Mutating a nanobody against an Actinotalea DUF6318 protein

The target is a DUF6318 domain-containing protein from Actinotalea: MRRGTLQVVMTVLSLCATSVALSGCSDPAAPRPTTPPATSAAPSPSATPTPTPTPDAATPPERPDMSQVDAATAEAVATYFLELYPYAYATGDLTEWRALSHPECIFCASVITNVEQMVAAGEHWEGGTATIESAEVVASVPEAFDVTVVTVEEPSILVDADGITAKSADGGRGTSHVIVTAHDGDWRVREIEVE

The starting nanobody, numbered sequentially along its chain, is: ELQLVESGGGLVQAGGSLTVSCAASGFTFSLYRMGWSRQAPGKERELVAYINLFGITKYEDTVKGRFTISRDNAKNTLYLQMNSLKPEDTAMYYCARLNYYSNKPTYWGQGTQVTVSG

In silico complex, binder last:
Amino acid sequence: MRRGTLQVVMTVLSLCATSVALSGCSDPAAPRPTTPPATSAAPSPSATPTPTPTPDAATPPERPDMSQVDAATAEAVATYFLELYPYAYATGDLTEWRALSHPECIFCASVITNVEQMVAAGEHWEGGTATIESAEVVASVPEAFDVTVVTVEEPSILVDADGITAKSADGGRGTSHVIVTAHDGDWRVREIEVE
Amino acid sequence: ELQLVESGGGLVQAGGSLTVSCAASGFTFSLYRMGWSRQAPGKERELVAYINLFGITKYEDTVKGRFTISRDNAKNTLYLQMNSLKPEDTAMYYCARLNYYSNKPTYWGQGTQVTVSG
């Protein structure tokens, strides 16, 4: 079960077994470890999209206070970044995602690419809201933290340019290692590894 | 300029010990996964040990229990302590800065030769 969640979030190079340019293995489902497994804390109704439960995926998450370099702030940054994931896929807004992505973060870059392709195709994802069950620093050095985050994602659907459901992704519960750095107080997500 | 400079190689008898080290400069050493690769004559280069920024280590099976990788972030230095050396450990040893996700080297040093005579 462990990997399933991440496969939903990442159409990771490894998952396709081939280093294909497009991860044709599909998935873009792409919500987060898709999921963050696209399960969901607030249950997602499907069709009549109604609830705006806790932040539906199109509502931007609130930016935490990032002024301190400590474990609590690392946990908040990691949590915030994982909440940005469904938001980026729902809206195409990569502003905060780019601002927090470390230049060497492969996961971060893949999301940017996927979201840009989604927007160019006139598509968006709905659902996939992530609920954070826990976030804990499990290792640290000065200016870097390994944060283990457990999320539950709601299911999600890809809506194409004609408004038709083109794909769906299951949600689920997943565990991620979010590596954050705070060099000179500048917080960045250095990498994400899903269990 | 990014530099990885290995030292400490040499000739050692089988069963002996040797420590090689790598001085890093030109990047924030403490924030990178680092490793040692080796290339024996006629063989492909292989990653034998790595250590992440938090001190977690991994070893290739053929060196596990004999080799110890460590880092000193205050001195920007990576180490490989090699014990119980075998002729099969004869190789050029390279310090490498690794991509965190794939463990693929993004930079190499020039290498230091370790020769184990039997």

All structures and effects on binding here are computed from a model of the interface, not measured.

Problem: The starting binder has no reliable pose, so its Leu31 has no known partners. What does Leu31Lys do?

Solution: It is expected to hurt. The variant cannot be placed reliably either, so contacts offer no explanation.

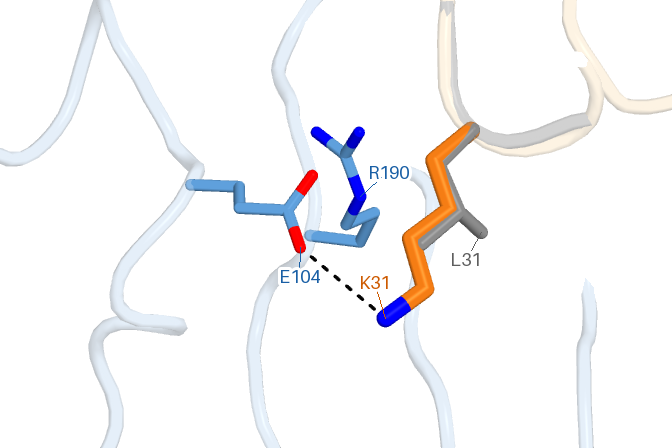
Leu31Lys is overlaid near target Glu104 and Arg190, with the old side chain gray, the new one orange and target residues blue. Dashes in these pictures mark polar contacts in a single prediction; the discussion ignores those that don't recur across predictions.

Problem: Binder Arg33 likewise has no assignable contacts. What comes of Arg33Ser?

Solution: The modelled interface improves greatly, and this variant becomes the parent sequence. The binder now adopts a defined pose, although Ser33 makes no consistent target contact. The long, charged arginine may have obstructed docking or disturbed the neighboring loops.

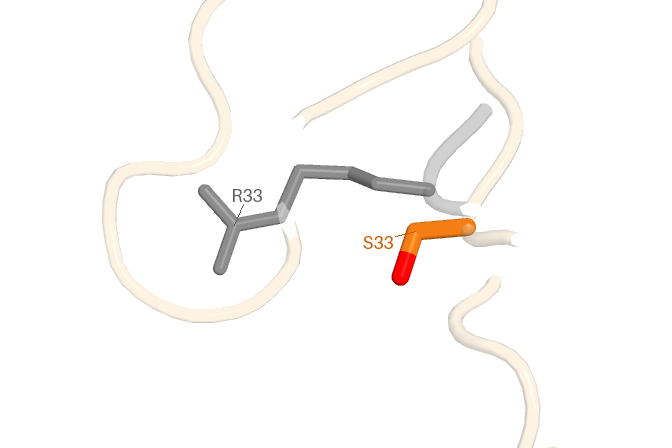
Arg33Ser is shown with no target residue close enough to draw.

Problem: In CDR3, binder Tyr101 lies against target Asp146, His177, Val178, Ile179, Glu191 and Glu193, hydrogen bonding to Asp146 and the target backbone. How does Tyr101Leu fare?

Solution: Predicted affinity is about the same, and the parent sequence stays. The binder shifts, setting leucine against target Ile106, Glu191 and Glu193. New contacts, including a hydrogen bond from binder Thr28 to target His183, may offset those lost.

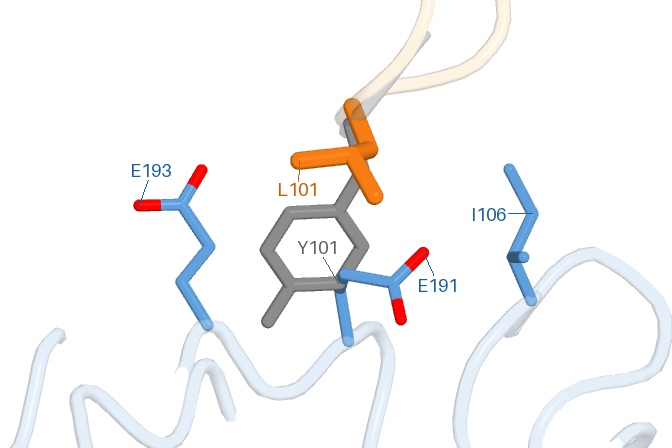
Tyr101Leu is overlaid beside target Ile106, Glu191 and Glu193.

Problem: In CDR2, binder Leu53 only grazes target Val141, Ala144 and Arg190. What is the effect of Leu53Phe?

Solution: The modelled interface deteriorates sharply. Phenylalanine rests on target Val141, Ala144 and Ile179, while binder Tyr101 loses its hydrogen bond to the target Ile179 backbone. The ring suits these hydrophobic neighbors chemically but may crowd CDR3.

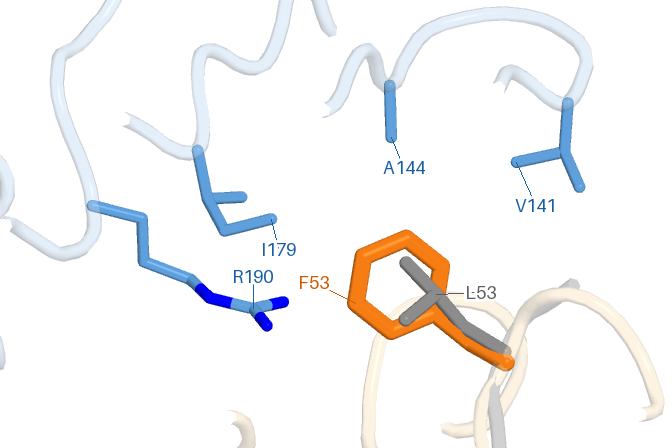
Leu53Phe appears with target Val141, Ala144, Ile179 and Arg190.

Problem: Binder Tyr100, in CDR3, touches target Ile179, hydrogen bonds to Asp146 and binds Glu191 through its own backbone. What happens with Tyr100Arg?

Solution: Predicted affinity is far lower. No dependable pose remains. Although arginine could pair with an acidic residue, it probably cannot reproduce the geometry of tyrosine's ring and hydroxyl.

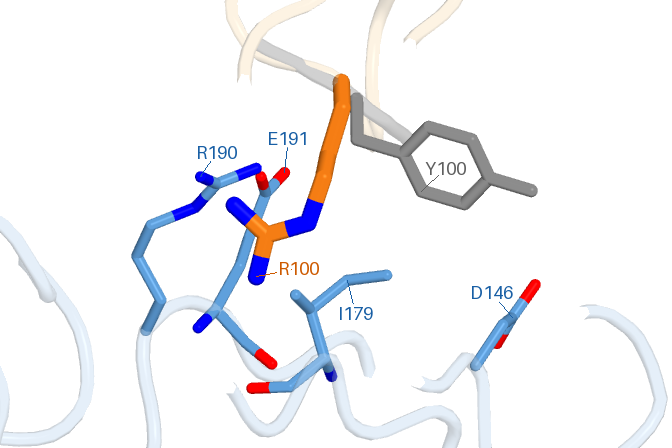
Tyr100Arg is laid onto the parent's pose beside target Asp146, Ile179, Arg190 and Glu191.

Problem: Binder Phe54, in CDR2, covers target Ala139, Ser140, Val141, Asp146 and Ile179. How does Phe54Trp compare?

Solution: It is expected to hurt badly. Tryptophan also reaches target Ala144 and Phe145, but binder Tyr100 loses its hydrogen bonds to target Asp146 and Glu191. The larger ring seems to gain surface at the cost of more valuable interactions.

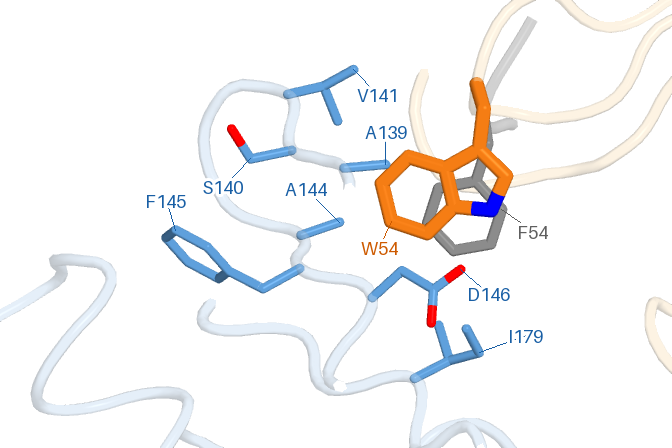
Phe54Trp is overlaid among target residues including Val141, Ala144, Phe145, Asp146 and Ile179.

Problem: Binder Asn99, in CDR3, sits against target Glu191. What follows from Asn99Lys?

Solution: The modelled interface deteriorates. Lysine meets target Glu193 instead, the pose moves, and binder Tyr101 leaves target Asp146. The longer side chain may pull the loop out of register, despite new backbone hydrogen bonds to target Glu193.

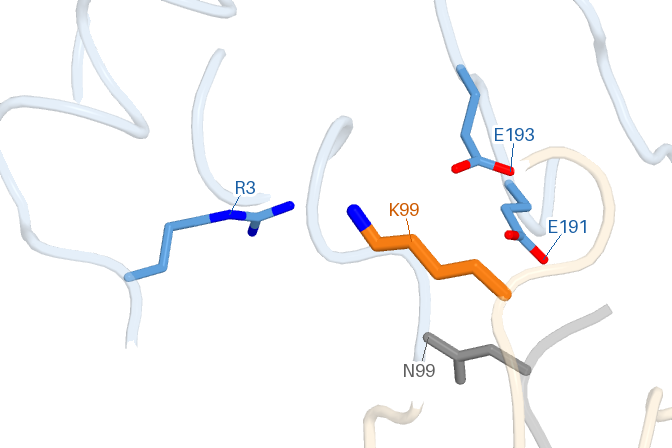
Asn99Lys appears with target Arg3, Glu191 and Glu193.

Problem: Binder Asn103, in CDR3, has no lasting target contact. Does Asn103Gly matter?

Solution: Predicted affinity hardly changes, and the mutation is not kept. The pose shifts, with glycine just brushing target Val9. This side chain probably contributes little.

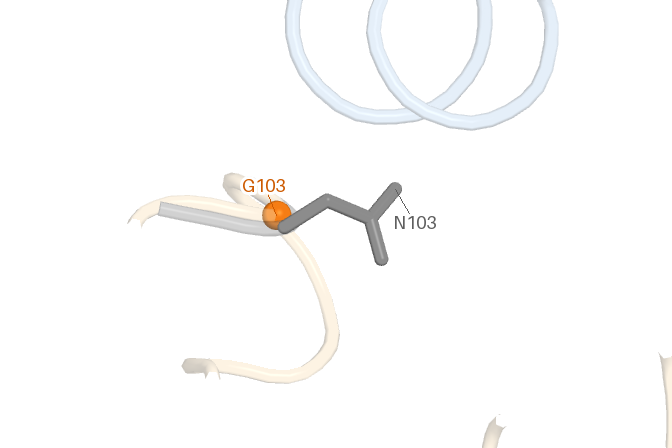
Asn103Gly is overlaid with no target residue in drawing range.

Problem: Binder Tyr100 hydrogen bonds to target Asp146 and leans on Ile179. What does Tyr100Phe, which removes only the hydroxyl, do?

Solution: The modelled interface deteriorates severely. The binder no longer docks reliably, suggesting that the hydroxyl's bond to target Asp146 is an anchor that the ring alone cannot replace.

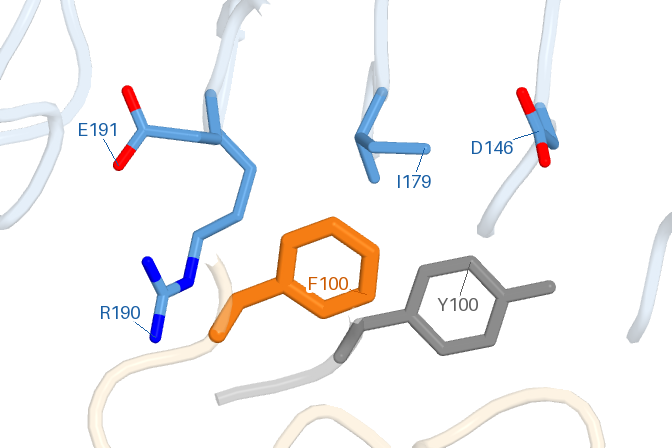
Tyr100Phe appears with target Asp146, Ile179, Arg190 and Glu191.

Problem: In CDR1, binder Leu31 now touches target Glu143, and its backbone hydrogen bonds to target Arg190. How does Leu31Asp fare?

Solution: Predicted affinity is much lower. Aspartate hydrogen bonds to target His183 instead, while binder Tyr100 loses its bond to target Glu191 and binder Tyr101 its bond to target Asp146. A negative charge may be unwelcome beside target Glu143, with the disturbance spreading to CDR3.

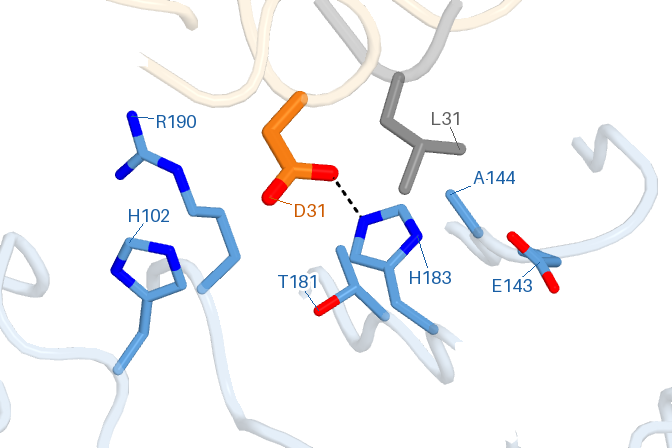
Leu31Asp is shown among target residues including Glu143, His183 and Arg190.

Problem: Binder Arg97, in CDR3, forms a salt bridge with target Glu104. What about Arg97Lys?

Solution: The change is expected to be neutral, and arginine stays. Lysine makes the same salt bridge, so either positive side chain seems adequate.

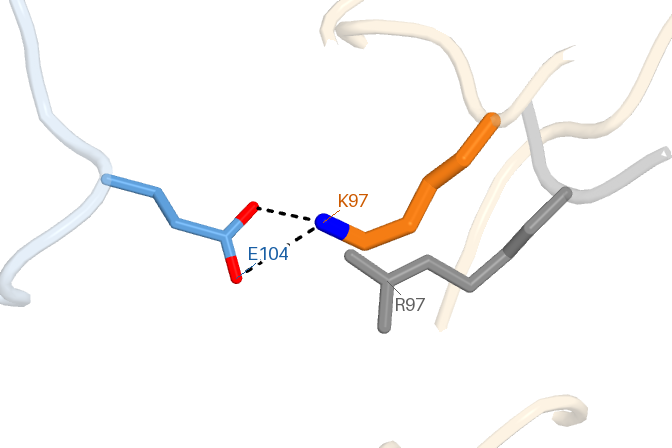
Arg97Lys appears with target Glu104.

Problem: Binder Pro105, late in CDR3, makes no persistent target contact. What is the effect of Pro105Ala?

Solution: Predicted affinity is higher, and the mutation joins Arg33Ser in the parent sequence. Alanine has no regular partner either, so contacts do not explain the gain. Removing proline's backbone constraint may let the loop settle more comfortably.

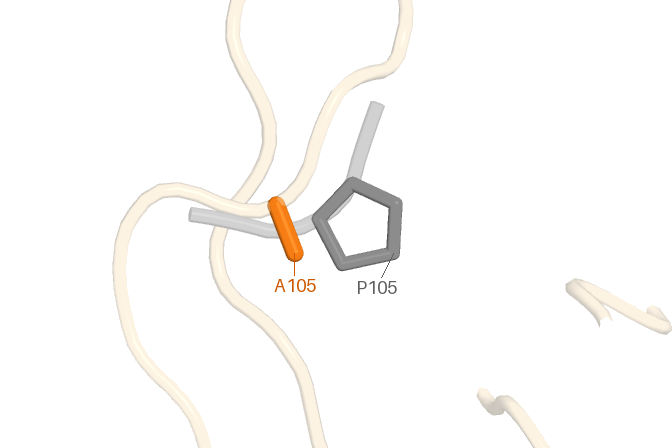
Pro105Ala is shown with no target residue near enough to include.

Problem: In the new parent sequence, binder Tyr100 still engages target Asp146, Ile179 and Glu191. How does Tyr100Met compare?

Solution: This mutation is expected to hurt greatly. In a shifted pose, methionine touches only target Ile179, and binder Tyr101 also loses target Asp146. As with phenylalanine, hydrophobic bulk without the hydroxyl appears insufficient.

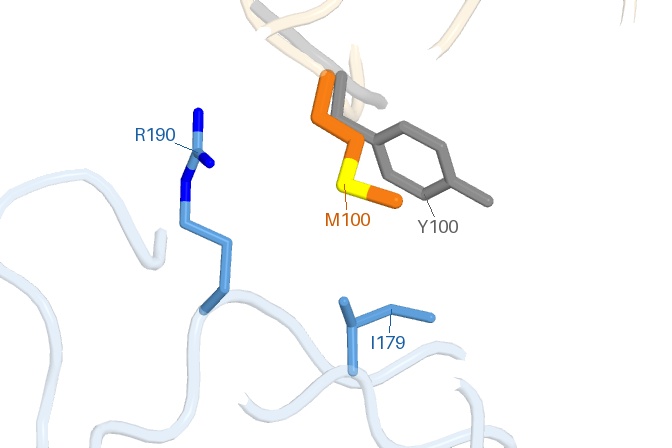
Tyr100Met is overlaid beside target Ile179 and Arg190.

Problem: Binder Asn99 still rests on target Glu191. What comes of Asn99Leu?

Solution: Predicted affinity is lower. Leucine keeps that contact, but binder Tyr32 no longer lies against target Glu104. Taken with the lysine variant, this suggests a preference for a compact polar side chain.

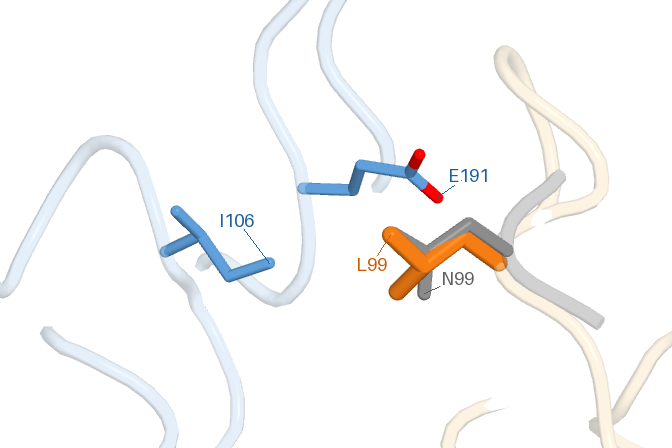
Asn99Leu appears with target Ile106 and Glu191.

Problem: Binder Tyr101 still spans target Asp146, His177 to Ile179, Glu191 and Glu193. What does Tyr101Leu do now that the binder carries Ala105?

Solution: The modelled interface is again about as good, and tyrosine is retained. The binder repositions, with leucine against target Ile106, Glu191 and Glu193. Binder Tyr32 switches its hydrogen bond from target Glu104 to His102, which may compensate.

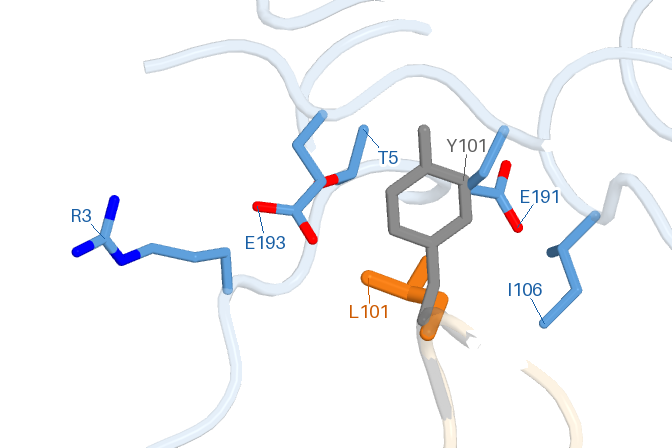
Tyr101Leu is overlaid near target residues including Ile106, Glu191 and Glu193.

Problem: Given those same broad contacts of binder Tyr101, what happens with the much smaller side chain of Tyr101Ser?

Solution: Predicted affinity holds roughly level, leaving the parent sequence unchanged. Serine hydrogen bonds to target Glu191, and binder Tyr32 again turns to target His102. The ring's contacts, though extensive, appear replaceable.

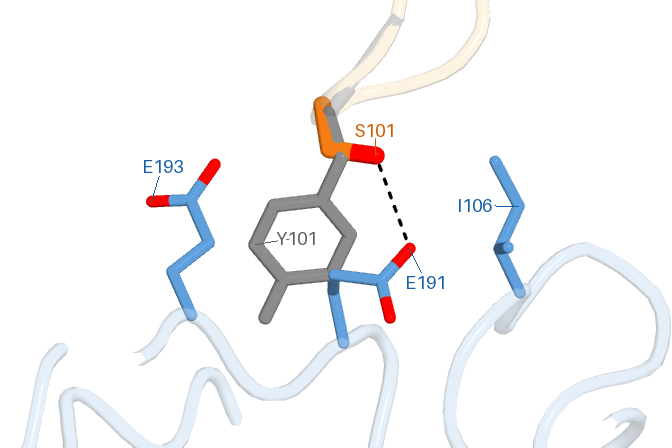
Tyr101Ser is overlaid beside target Ile106, Glu191 and Glu193.

Problem: Binder Leu31 contacts target Glu143 and, through its backbone, Arg190. How does the isomeric swap Leu31Ile fare?

Solution: The modelled interface deteriorates. Isoleucine keeps those contacts and adds target Ala144 and Thr181, but binder Tyr32 loses its packing against target Glu104. Since lysine and aspartate also fare worse, leucine's particular shape may help seat CDR1.

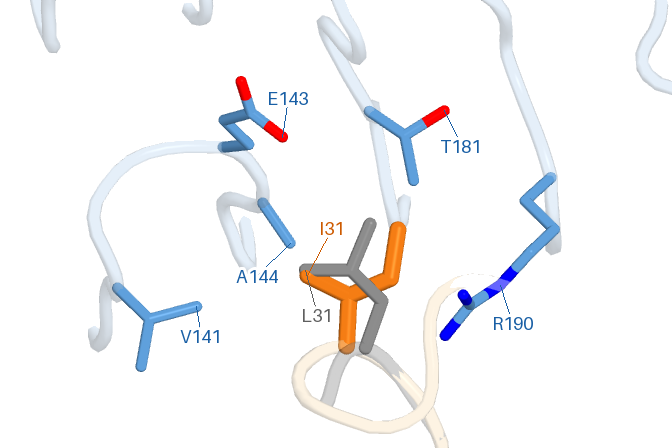
Leu31Ile appears with target Val141, Glu143, Ala144, Thr181 and Arg190.

The best design carries Arg33Ser and Pro105Ala, with a confidently modelled interface and far higher predicted affinity than the start: ELQLVESGGGLVQAGGSLTVSCAASGFTFSLYSMGWSRQAPGKERELVAYINLFGITKYEDTVKGRFTISRDNAKNTLYLQMNSLKPEDTAMYYCARLNYYSNKATYWGQGTQVTVSG

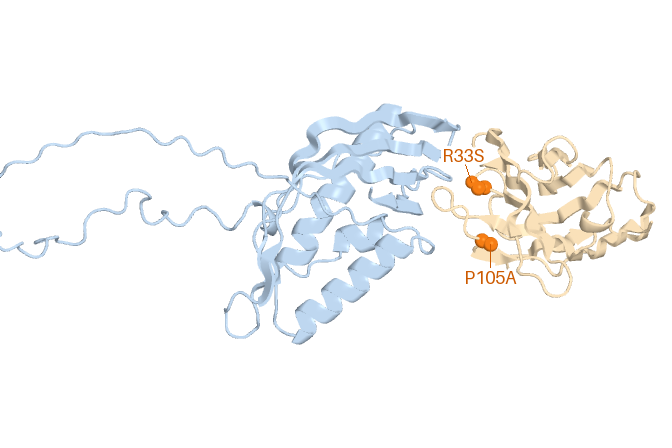
The final complex shows the target in pale blue and the binder in pale orange, with Arg33Ser and Pro105Ala as orange spheres.

The predictions favor a binder anchored on the target's strands by Tyr100, with both its ring and its hydroxyl, at target Asp146 and Ile179. Alongside it, binder Phe54 covers the patch around target Val141. They also favor binder Leu31 at target Glu143 and a compact, polar Asn99 at target Glu191. Target Glu104 is met by binder Tyr32 and by either arginine or lysine at binder position 97. Position 101 of the binder touches a broad surface but accepts leucine or serine.

Away from direct contact, the predictions favor small residues, serine at binder position 33 and alanine at 105, over arginine and proline. They argue against replacing binder Tyr100, enlarging positions 53 or 54, lengthening position 99, or putting a charge or isoleucine at 31. Added contacts appear to be a poor trade when they disturb the hydrogen bonds of binder Tyr100.